# Changing a nanobody against a DUF4189 domain-containing protein

The target was a DUF4189 domain-containing protein from Leptotrichiaceae.

Target sequence: MMKKIIMLFIIMSFFSFSYYDYYGAIALNLNTGYSGYSYNYRNQYDAERAALRHCGRACRIIVSYKNSCAAVAWSASTGAYGWYSSRNPRNNNLGAKKYCRYRDCQVVSNVCTSW

Starting nanobody, numbered sequentially: QVQLQESGGGLVQAGDSLRLSCTTSGSIFPDYVFGWFRQAPGEEREFGASIYDDGDTDYADSVKGRFTISRDNAKNTVYLQMNSLKAEDTAVYYCAADPGGGSSFSEYAQYWGQGTQVTVSS

Here is the predicted structure of the unmutated complex.
């Protein structure tokens, strides 16, 4: 009885550790390219508010992500942007620039949560 | 100021086809990304399809192969052709537009239409 209870607690502790979600967001000022971001928040709402606070009043949220990474690219000549989200930061940089569509696109944020 | 207006919604039977239109008014930027979202009662708004200025498209898995997004720049109109409709396709369908894009069209898009109801009966 006691050994089975201890085994169950260990298993539950392990699964509880993997149950924990981490949230992040990236904000952007489309006029200036300034970017703010957040990571490792307990929920999406708090992550988004933190990214906006970091970025400033003229910013808007571009992407929210969970247990992952994201990147944003921006074109100074057009104001266009692109984003990509996966657990691979290099693919995110490439994807963000691809979706930004212009030759002058530059990555302005690349950020990960824990997972 | 850009305004988006959806049309073509209605009541149809399972297996039917329906074509939605999204017409822009005011000034548009020809390099904008357009997309369709849908929202069933009591559910979160979900991505359906998007189309880029170069004609590239993205689809949600739930509609891939049944829905086709297209654009006619001469008419300032984006279309969603919906084939093989199912009861689970019942939702309000929203057109959206934004200067940027990503791996899926974002719920944070700059411009949104008012929505058009699609109802699919069994």
């Amino acid at each position: 009885m006691m050994k089975k209870i201890i085994m169950l607690f260990i298993i539950m502790s392990f699964f509880s550790f993997s149950y924990y979600d981490y949230y992040g967001a990236i904000a952007l000022n489309l006029n200036t390219g300034y970017s703010g971001y957040s990571y490792n928040y307990r929920n999406q709402y708090d992550a988004e508010r933190a990214a906006l606070r970091h970025c400033g009043r003229a910013c808007r949220i571009i992407v929210s992500y969970k247990n992952s990474c994201a990147a944003v690219a921006w074109s100074a000549s057009t104001g266009a942007y692109g984003w990509y989200s996966s657990r691979n930061p290099r693919n995110n940089n490439l994807g963000a620039k691809k979706y930004c569509r212009y030759r002058d696109c530059q990555v302005v944020s690349n950020v990960c949560t824990s997972w | 100021q850009v305004q988006l207006q959806e049309s073509g919604g209605g009541l149809v039977q399972a297996g039917d086809s329906l074509r939605l239109s999204c017409t822009t008014s005011g000034s548009i930027f020809p390099d904008y990304v357009f997309g369709w979202f849908r929202q069933a009662p009591g559910e979160e708004r979900e991505f359906g399809a998007s189309i880029y200025d170069d004609g590239d498209t993205d689809y949600a898995d739930s509609v891939k192969g049944r829905f086709t997004i297209s654009r006619d720049n001469a008419k300032n109109t984006v279309y969603l052709q919906m084939n093989s409709l199912k009861a689970e396709d019942t939702a309000v369908y929203y057109c959206a537009a934004d200067p940027g894009g990503g791996s899926s069209f974002s719920e944070y898009a700059q411009y949104w239409g008012q929505g058009t109801q699609v109802t699919v009966s069994s």

All structures and binding outcomes here were predicted by computation, and none was measured in an experiment.

## Round 1: Gly101Thr

Gly101Thr, in the binder's CDR3 loop, had a neutral predicted effect and was not kept. Glycine had formed backbone-to-backbone hydrogen bonds with Tyr81 and Trp83 on a target strand. Threonine preserved them, probably because such bonds need no particular side chain.

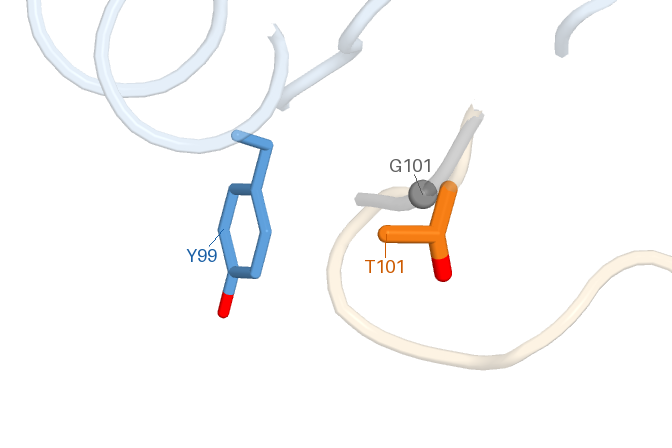
Gly101Thr near target Tyr99, with the old side chain in gray, the new one in orange and the target in blue. These views use one predicted model apiece and draw its polar contacts as dashes; the text counts only contacts that most of the models share.

## Round 2: Ser103Ile

The predicted effect of Ser103Ile in CDR3 was strongly negative. Serine had rested against target Trp83 and Tyr84, whereas the variant could not be placed reliably. Isoleucine branches close to the backbone and may have fitted this aromatic surface poorly.

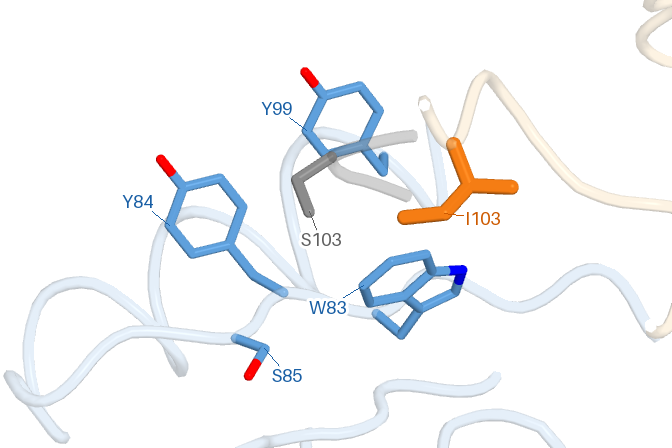
Ser103Ile overlaid on the earlier pose, beside target Trp83, Tyr84, Ser85 and Tyr99.

## Round 3: Pro99Trp + Ser103Glu + Tyr108Ile

Together, the CDR3 changes Pro99Trp + Ser103Glu + Tyr108Ile had a strongly negative predicted effect, leaving no dependable complex. Binder Tyr108 had hydrogen-bonded to target Gln44, Glu48 and Ser64, which an isoleucine side chain cannot do. That was a plausible cost, although no change was isolated.

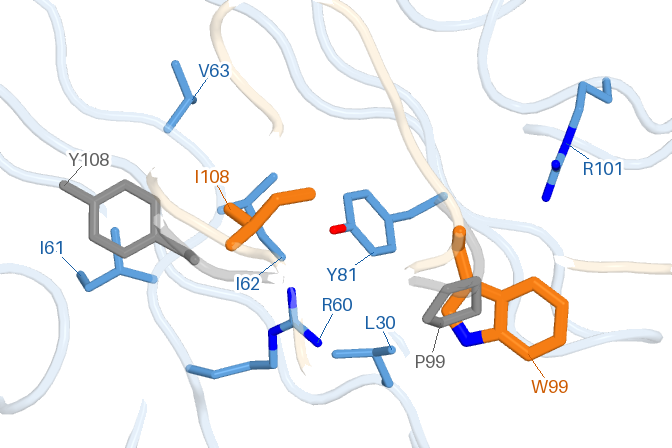
Tyr108Ile and Pro99Trp overlaid on the earlier pose, with target Leu30, Arg60, Ile61, Val63, Tyr81 and Arg101.

## Round 4: Asp58Ile

For Asp58Ile in CDR2, the prediction was strongly negative, and the binder's placement became uncertain. Aspartate had only grazed target Tyr99, so the contacts did not explain the loss.

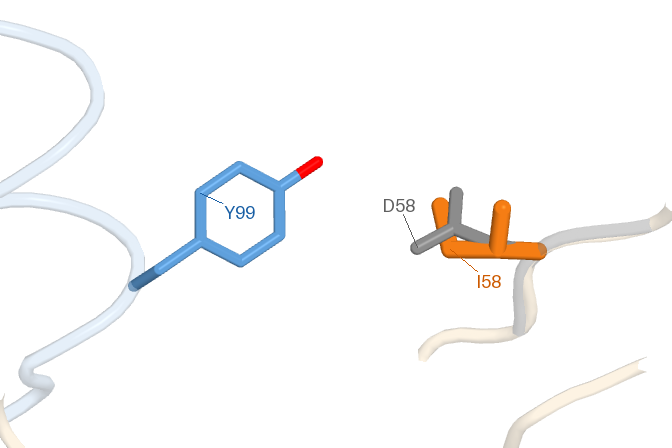
Asp58Ile overlaid on the earlier pose, near target Tyr99.

## Round 5: Tyr52Gln + Gly101Ala + Ser106Asp

Tyr52Gln + Gly101Ala + Ser106Asp produced a large negative predicted effect, with no trustworthy pose. In CDR2, Tyr52 had leaned on target Tyr99, while binder Ser106 had brushed target Ile62 and Trp83. Removing the ring or placing a charge near those nonpolar residues could have hurt.

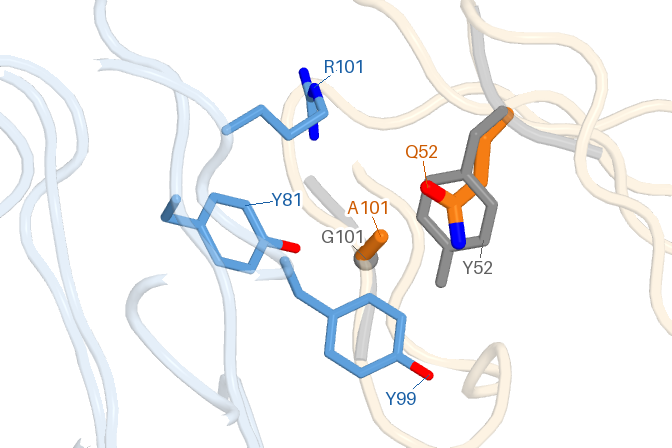
Gly101Ala and Tyr52Gln with target Tyr81, Tyr99 and Arg101.

## Round 6: Pro99Arg

The predicted effect of Pro99Arg in CDR3 was strongly positive, and this became the best design so far. Proline had offered a backbone hydrogen bond to target Arg101. Arginine kept it, lay against target Leu30 and Gly79, and hydrogen-bonded to the backbone of target Thr78. Its long reach and polar tip apparently outweighed the loss of the bond between binder Gly101 and target Tyr81.

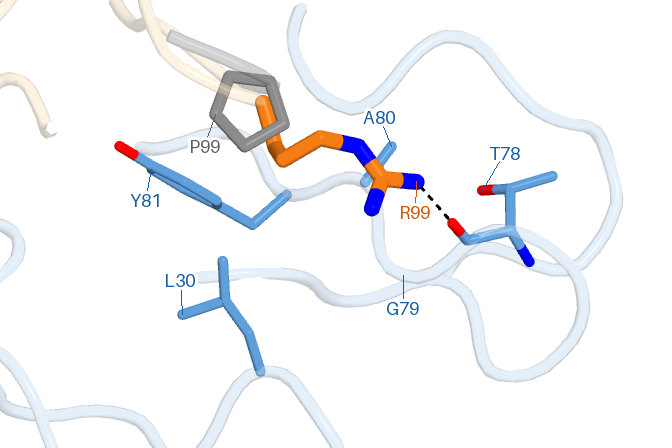
Pro99Arg among target Leu30, Thr78, Gly79, Ala80 and Tyr81.

## Round 7: Tyr108Phe

Tyr108Phe was negative in predicted effect relative to the Arg99 design. The ring still met target Glu48 and Ile61, but the hydrogen bonds to Gln44, Glu48 and Ser64 disappeared, along with packing against Val63. Since phenylalanine lacks only the hydroxyl, that group likely helped anchor the ring.

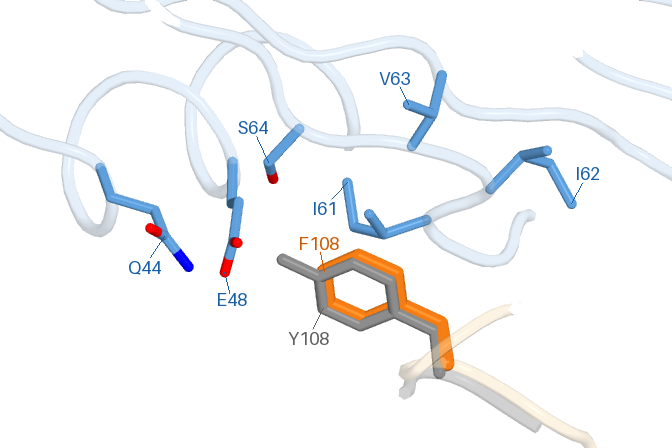
Tyr108Phe with target Gln44, Glu48, Ile61, Val63 and Ser64.

## Round 8: Gly100Asn

With Gly100Asn in CDR3, the predicted effect was strongly negative, and no reliable pose emerged. Glycine had made only light contact with target Tyr81 and Arg101. Its value may have been its small size or its ability to adopt unusual backbone angles.

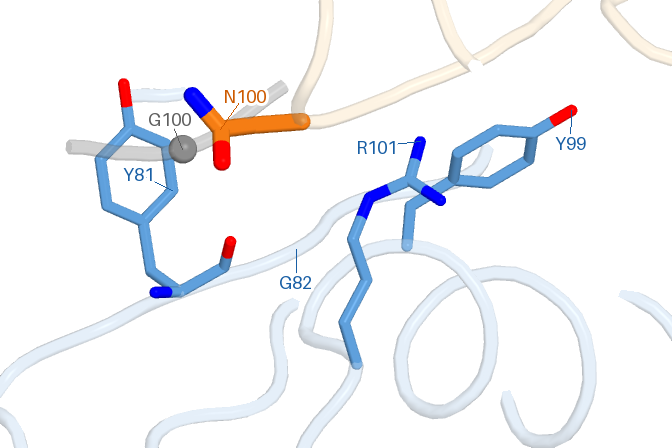
Gly100Asn beside target Tyr81, Gly82, Tyr99 and Arg101.

## Round 9: Gly102Glu + Tyr108Trp + Gln110Asp

Combining Gly102Glu + Tyr108Trp + Gln110Asp in CDR3 gave a strongly negative prediction and an uncertain complex. Binder Gly102 had skimmed target Trp83 and Tyr99, and binder Gln110 had just reached target Arg60. Tryptophan, bulkier than tyrosine and lacking its hydroxyl, was one suspect, but the added acids could also have contributed.

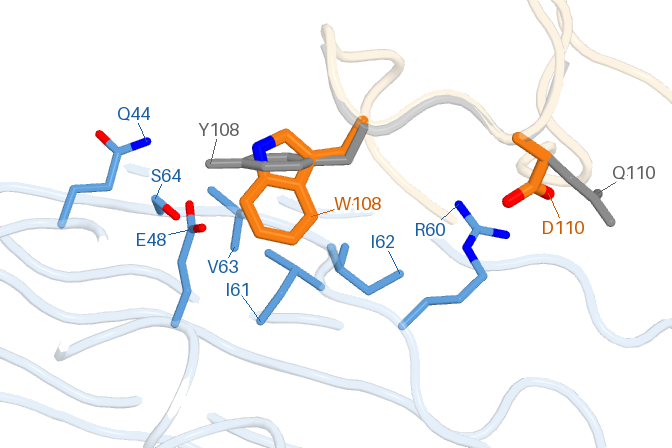
Tyr108Trp and Gln110Asp overlaid on the earlier pose, with target Gln44, Glu48, Arg60 and Ser64.

## Round 10: Asp53Gln + Gly101Val + Ser103Met

Asp53Gln + Gly101Val + Ser103Met had a negative predicted effect. In CDR2, Gln53 gave up aspartate's salt bridge to target Arg101 and hydrogen bond to target Tyr102, although binder Asp54 picked up a bridge to that arginine. Val101 retained the backbone bond to target Trp83, and Met103 extended its packing from target Tyr84 to Trp83 and Ser85. The lost polar contacts may have outweighed these gains.

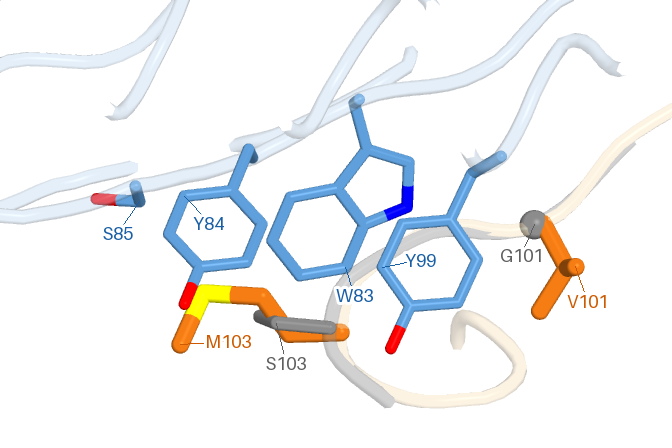
Ser103Met and Gly101Val with target Trp83, Tyr84, Ser85 and Tyr99.

## Round 11: Tyr52Gln + Asp58Trp + Gly100Val

The prediction for Tyr52Gln + Asp58Trp + Gly100Val was strongly negative, and the binder found no convincing position. It lost the ring that had lain against target Tyr99 and Arg101. Binder positions 58 and 100 had each already proved sensitive, so any of the changes could have been responsible.

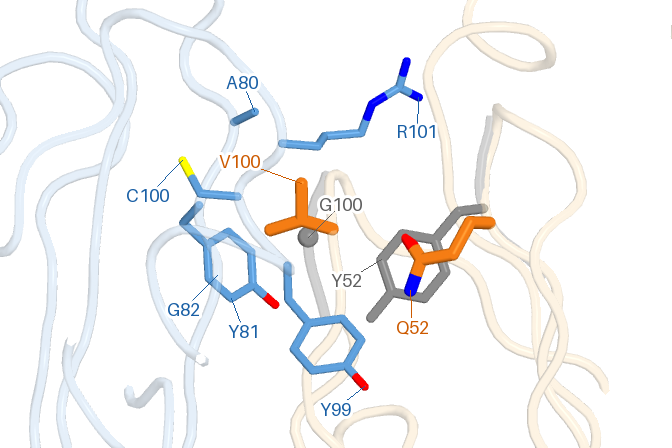
Gly100Val and Tyr52Gln near target Tyr81, Gly82, Tyr99 and Arg101.

## Round 12: Asp31Arg + Asp58Asn + Gly102Asp

Asp31Arg + Asp58Asn + Gly102Asp had a positive predicted effect, and all three joined Arg99 in the best design so far. In CDR1, Asp31 had hardly reached target Arg101, whereas Arg31 bonded to it through the backbone and rested on target Thr78. Asp102 packed against target Trp83 and Tyr99, which glycine had only skimmed, while Asn58 remained marginal.

Nearby, binder Arg99 and Gly100 gained backbone bonds to target Tyr81, and Arg99 lost its bond to target Thr78. Binder Ser103 shifted from target Tyr84 to Tyr99. No single change could be credited.

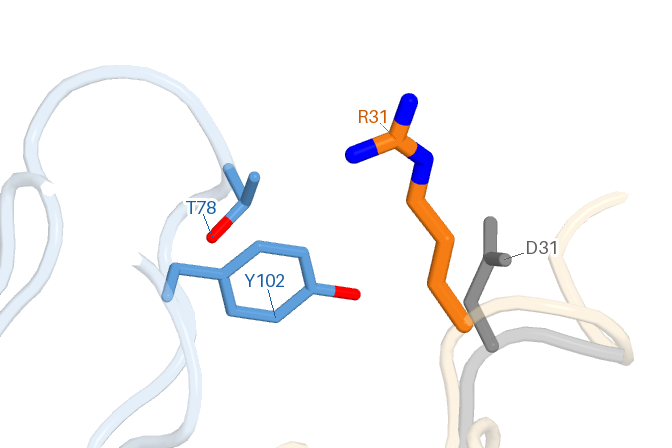
Asp31Arg with target Thr78 and Tyr102.

## Round 13: Ser103Pro

On this new background, Ser103Pro had a strongly negative predicted effect. Serine had sat against target Tyr99, but the variant had no dependable pose. Proline restricts its own backbone and that of the preceding residue, here Asp102, which may have distorted the loop.

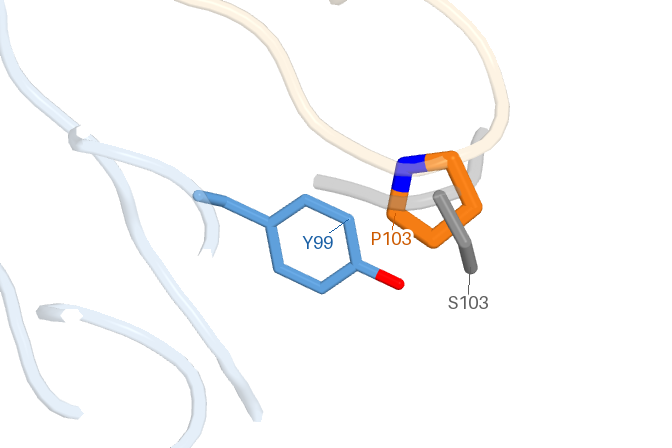
Ser103Pro beside target Tyr99.

## Round 14: Gly101Asp + Ser106Arg + Tyr108Lys

For Gly101Asp + Ser106Arg + Tyr108Lys, the predicted effect was strongly negative, with the complex left unresolved. Lysine removed the ring that had covered target Ile61, Ile62 and Val63, together with its hydroxyl. The other new charges, at positions previously near target Trp83 and Tyr81, may have added to the cost.

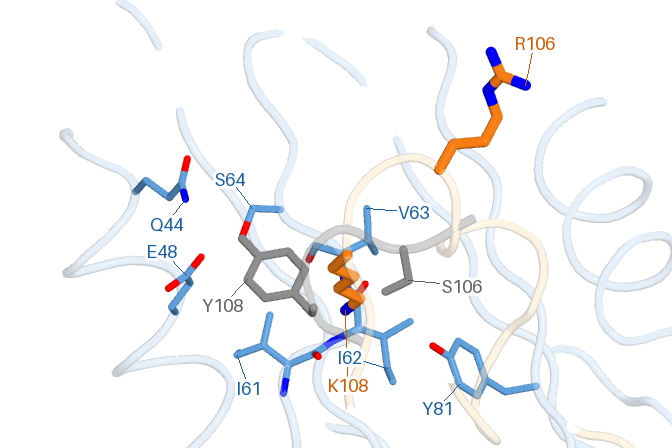
Tyr108Lys and Ser106Arg overlaid on the earlier pose, with target Gln44, Glu48, Ile62, Ser64 and Tyr81.

## Round 15: Tyr52Phe

Tyr52Phe left predicted binding essentially unchanged and was not carried forward. Both rings lay against target Tyr99 and Arg101, suggesting that the hydroxyl mattered little here, unlike the one on binder Tyr108.

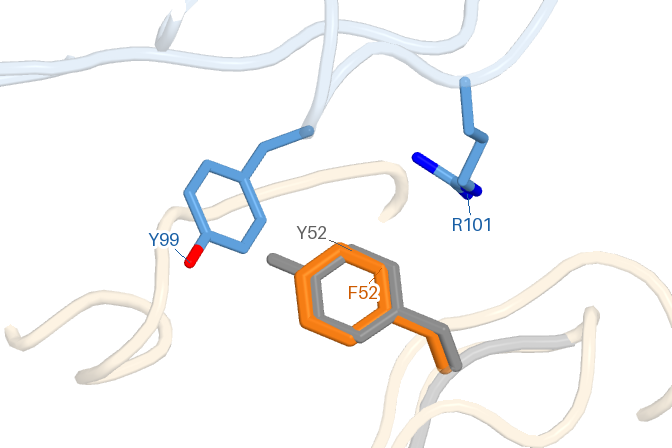
Tyr52Phe with target Tyr99 and Arg101.

## Round 16: Gly100Gln

Gly100Gln brought a large negative predicted effect and no credible placement. Glycine's backbone had hydrogen-bonded to target Tyr81. As with asparagine earlier, the loop seemed unable to accommodate a side chain there.

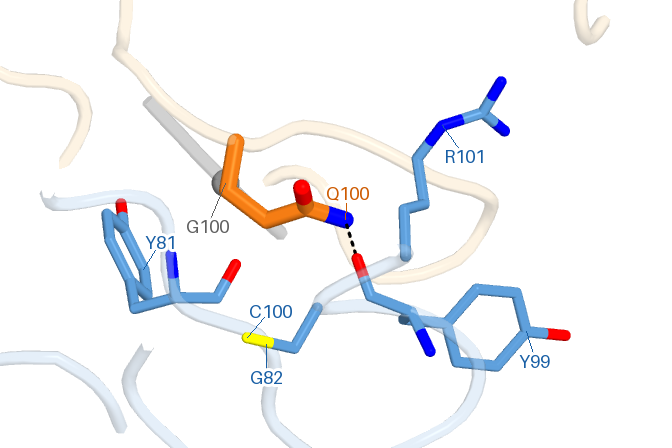
Gly100Gln near target Tyr81, Gly82, Tyr99 and Arg101.

## Round 17: Tyr52Phe + Asp102Gly + Ser103Pro

The predicted effect of Tyr52Phe + Asp102Gly + Ser103Pro was strongly positive, and all three were kept. Phe52 preserved the ring contacts, and Gly102 gave up most of aspartate's packing. Pro103 nestled against target Trp83, Tyr84 and Tyr99, where serine had packed only on Tyr99.

Binder Asn58, Arg99 and Gly101 gained hydrogen bonds to target Tyr99, Thr78 and Tyr81, respectively. Binder Arg31 and Arg99 lost their backbone bonds to target Arg101 and Tyr81, respectively.

Alone, Ser103Pro had been strongly negative and Tyr52Phe neutral. A reasonable inference is that a flexible glycine just before the proline let its ring settle onto the aromatic patch.

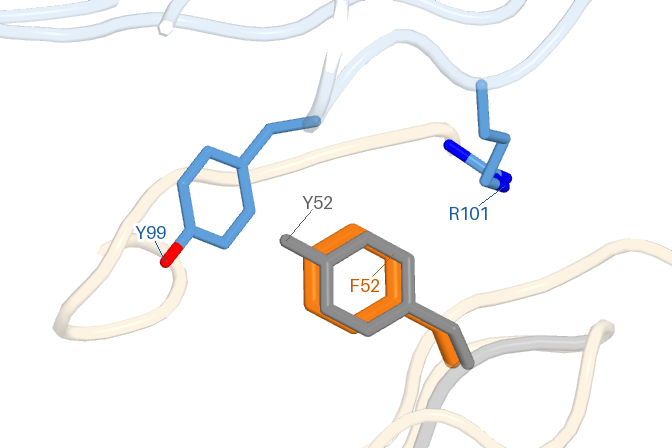
Tyr52Phe beside target Tyr99 and Arg101.

## The resulting design

The best design overall came from round 17 and carried Asp31Arg + Tyr52Phe + Asp58Asn + Pro99Arg + Ser103Pro. Relative to the start, the predicted effect was strongly positive, and the interface was modelled with confidence.

Final sequence: QVQLQESGGGLVQAGDSLRLSCTTSGSIFPRYVFGWFRQAPGEEREFGASIFDDGDTNYADSVKGRFTISRDNAKNTVYLQMNSLKAEDTAVYYCAADRGGGPSFSEYAQYWGQGTQVTVSS

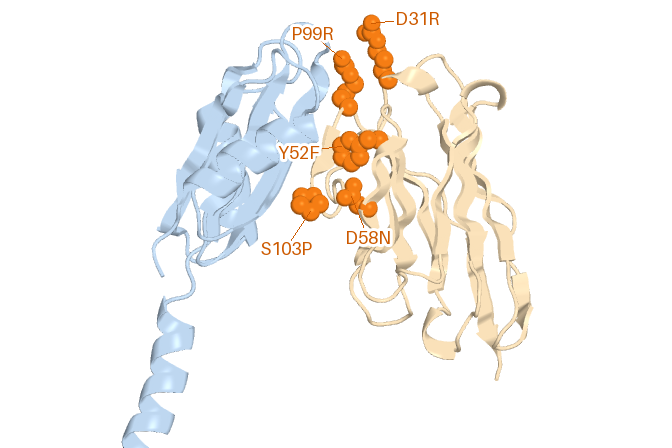
The whole final complex, with the target in pale blue, the binder in pale orange and side chains that differ from the start as orange spheres.

## What this target wants from a binder

The predictions favored a CDR3 whose backbone paired with the target strand at Tyr81 and Trp83. Binder position 100 did best as glycine, while 101 also tolerated threonine. Binder Pro103, preceded by Gly102, suited the aromatic patch of target Trp83, Tyr84 and Tyr99.

Polar side chains flanked this stretch. Binder Arg99 reached target Leu30 and Thr78, and binder Tyr108 combined ring packing with hydrogen bonds to target Gln44, Glu48 and Ser64. Binder Asp98 formed a salt bridge with target Arg60, although it was never varied.

In CDR2, the favored designs had an aromatic ring at 52, aspartate at 53 facing target Arg101, and a small polar residue at 58 near target Tyr99.

The predictions argued against replacing binder Gly100, removing the Tyr108 hydroxyl, putting isoleucine at 58 or 103, and placing Pro103 after Asp102.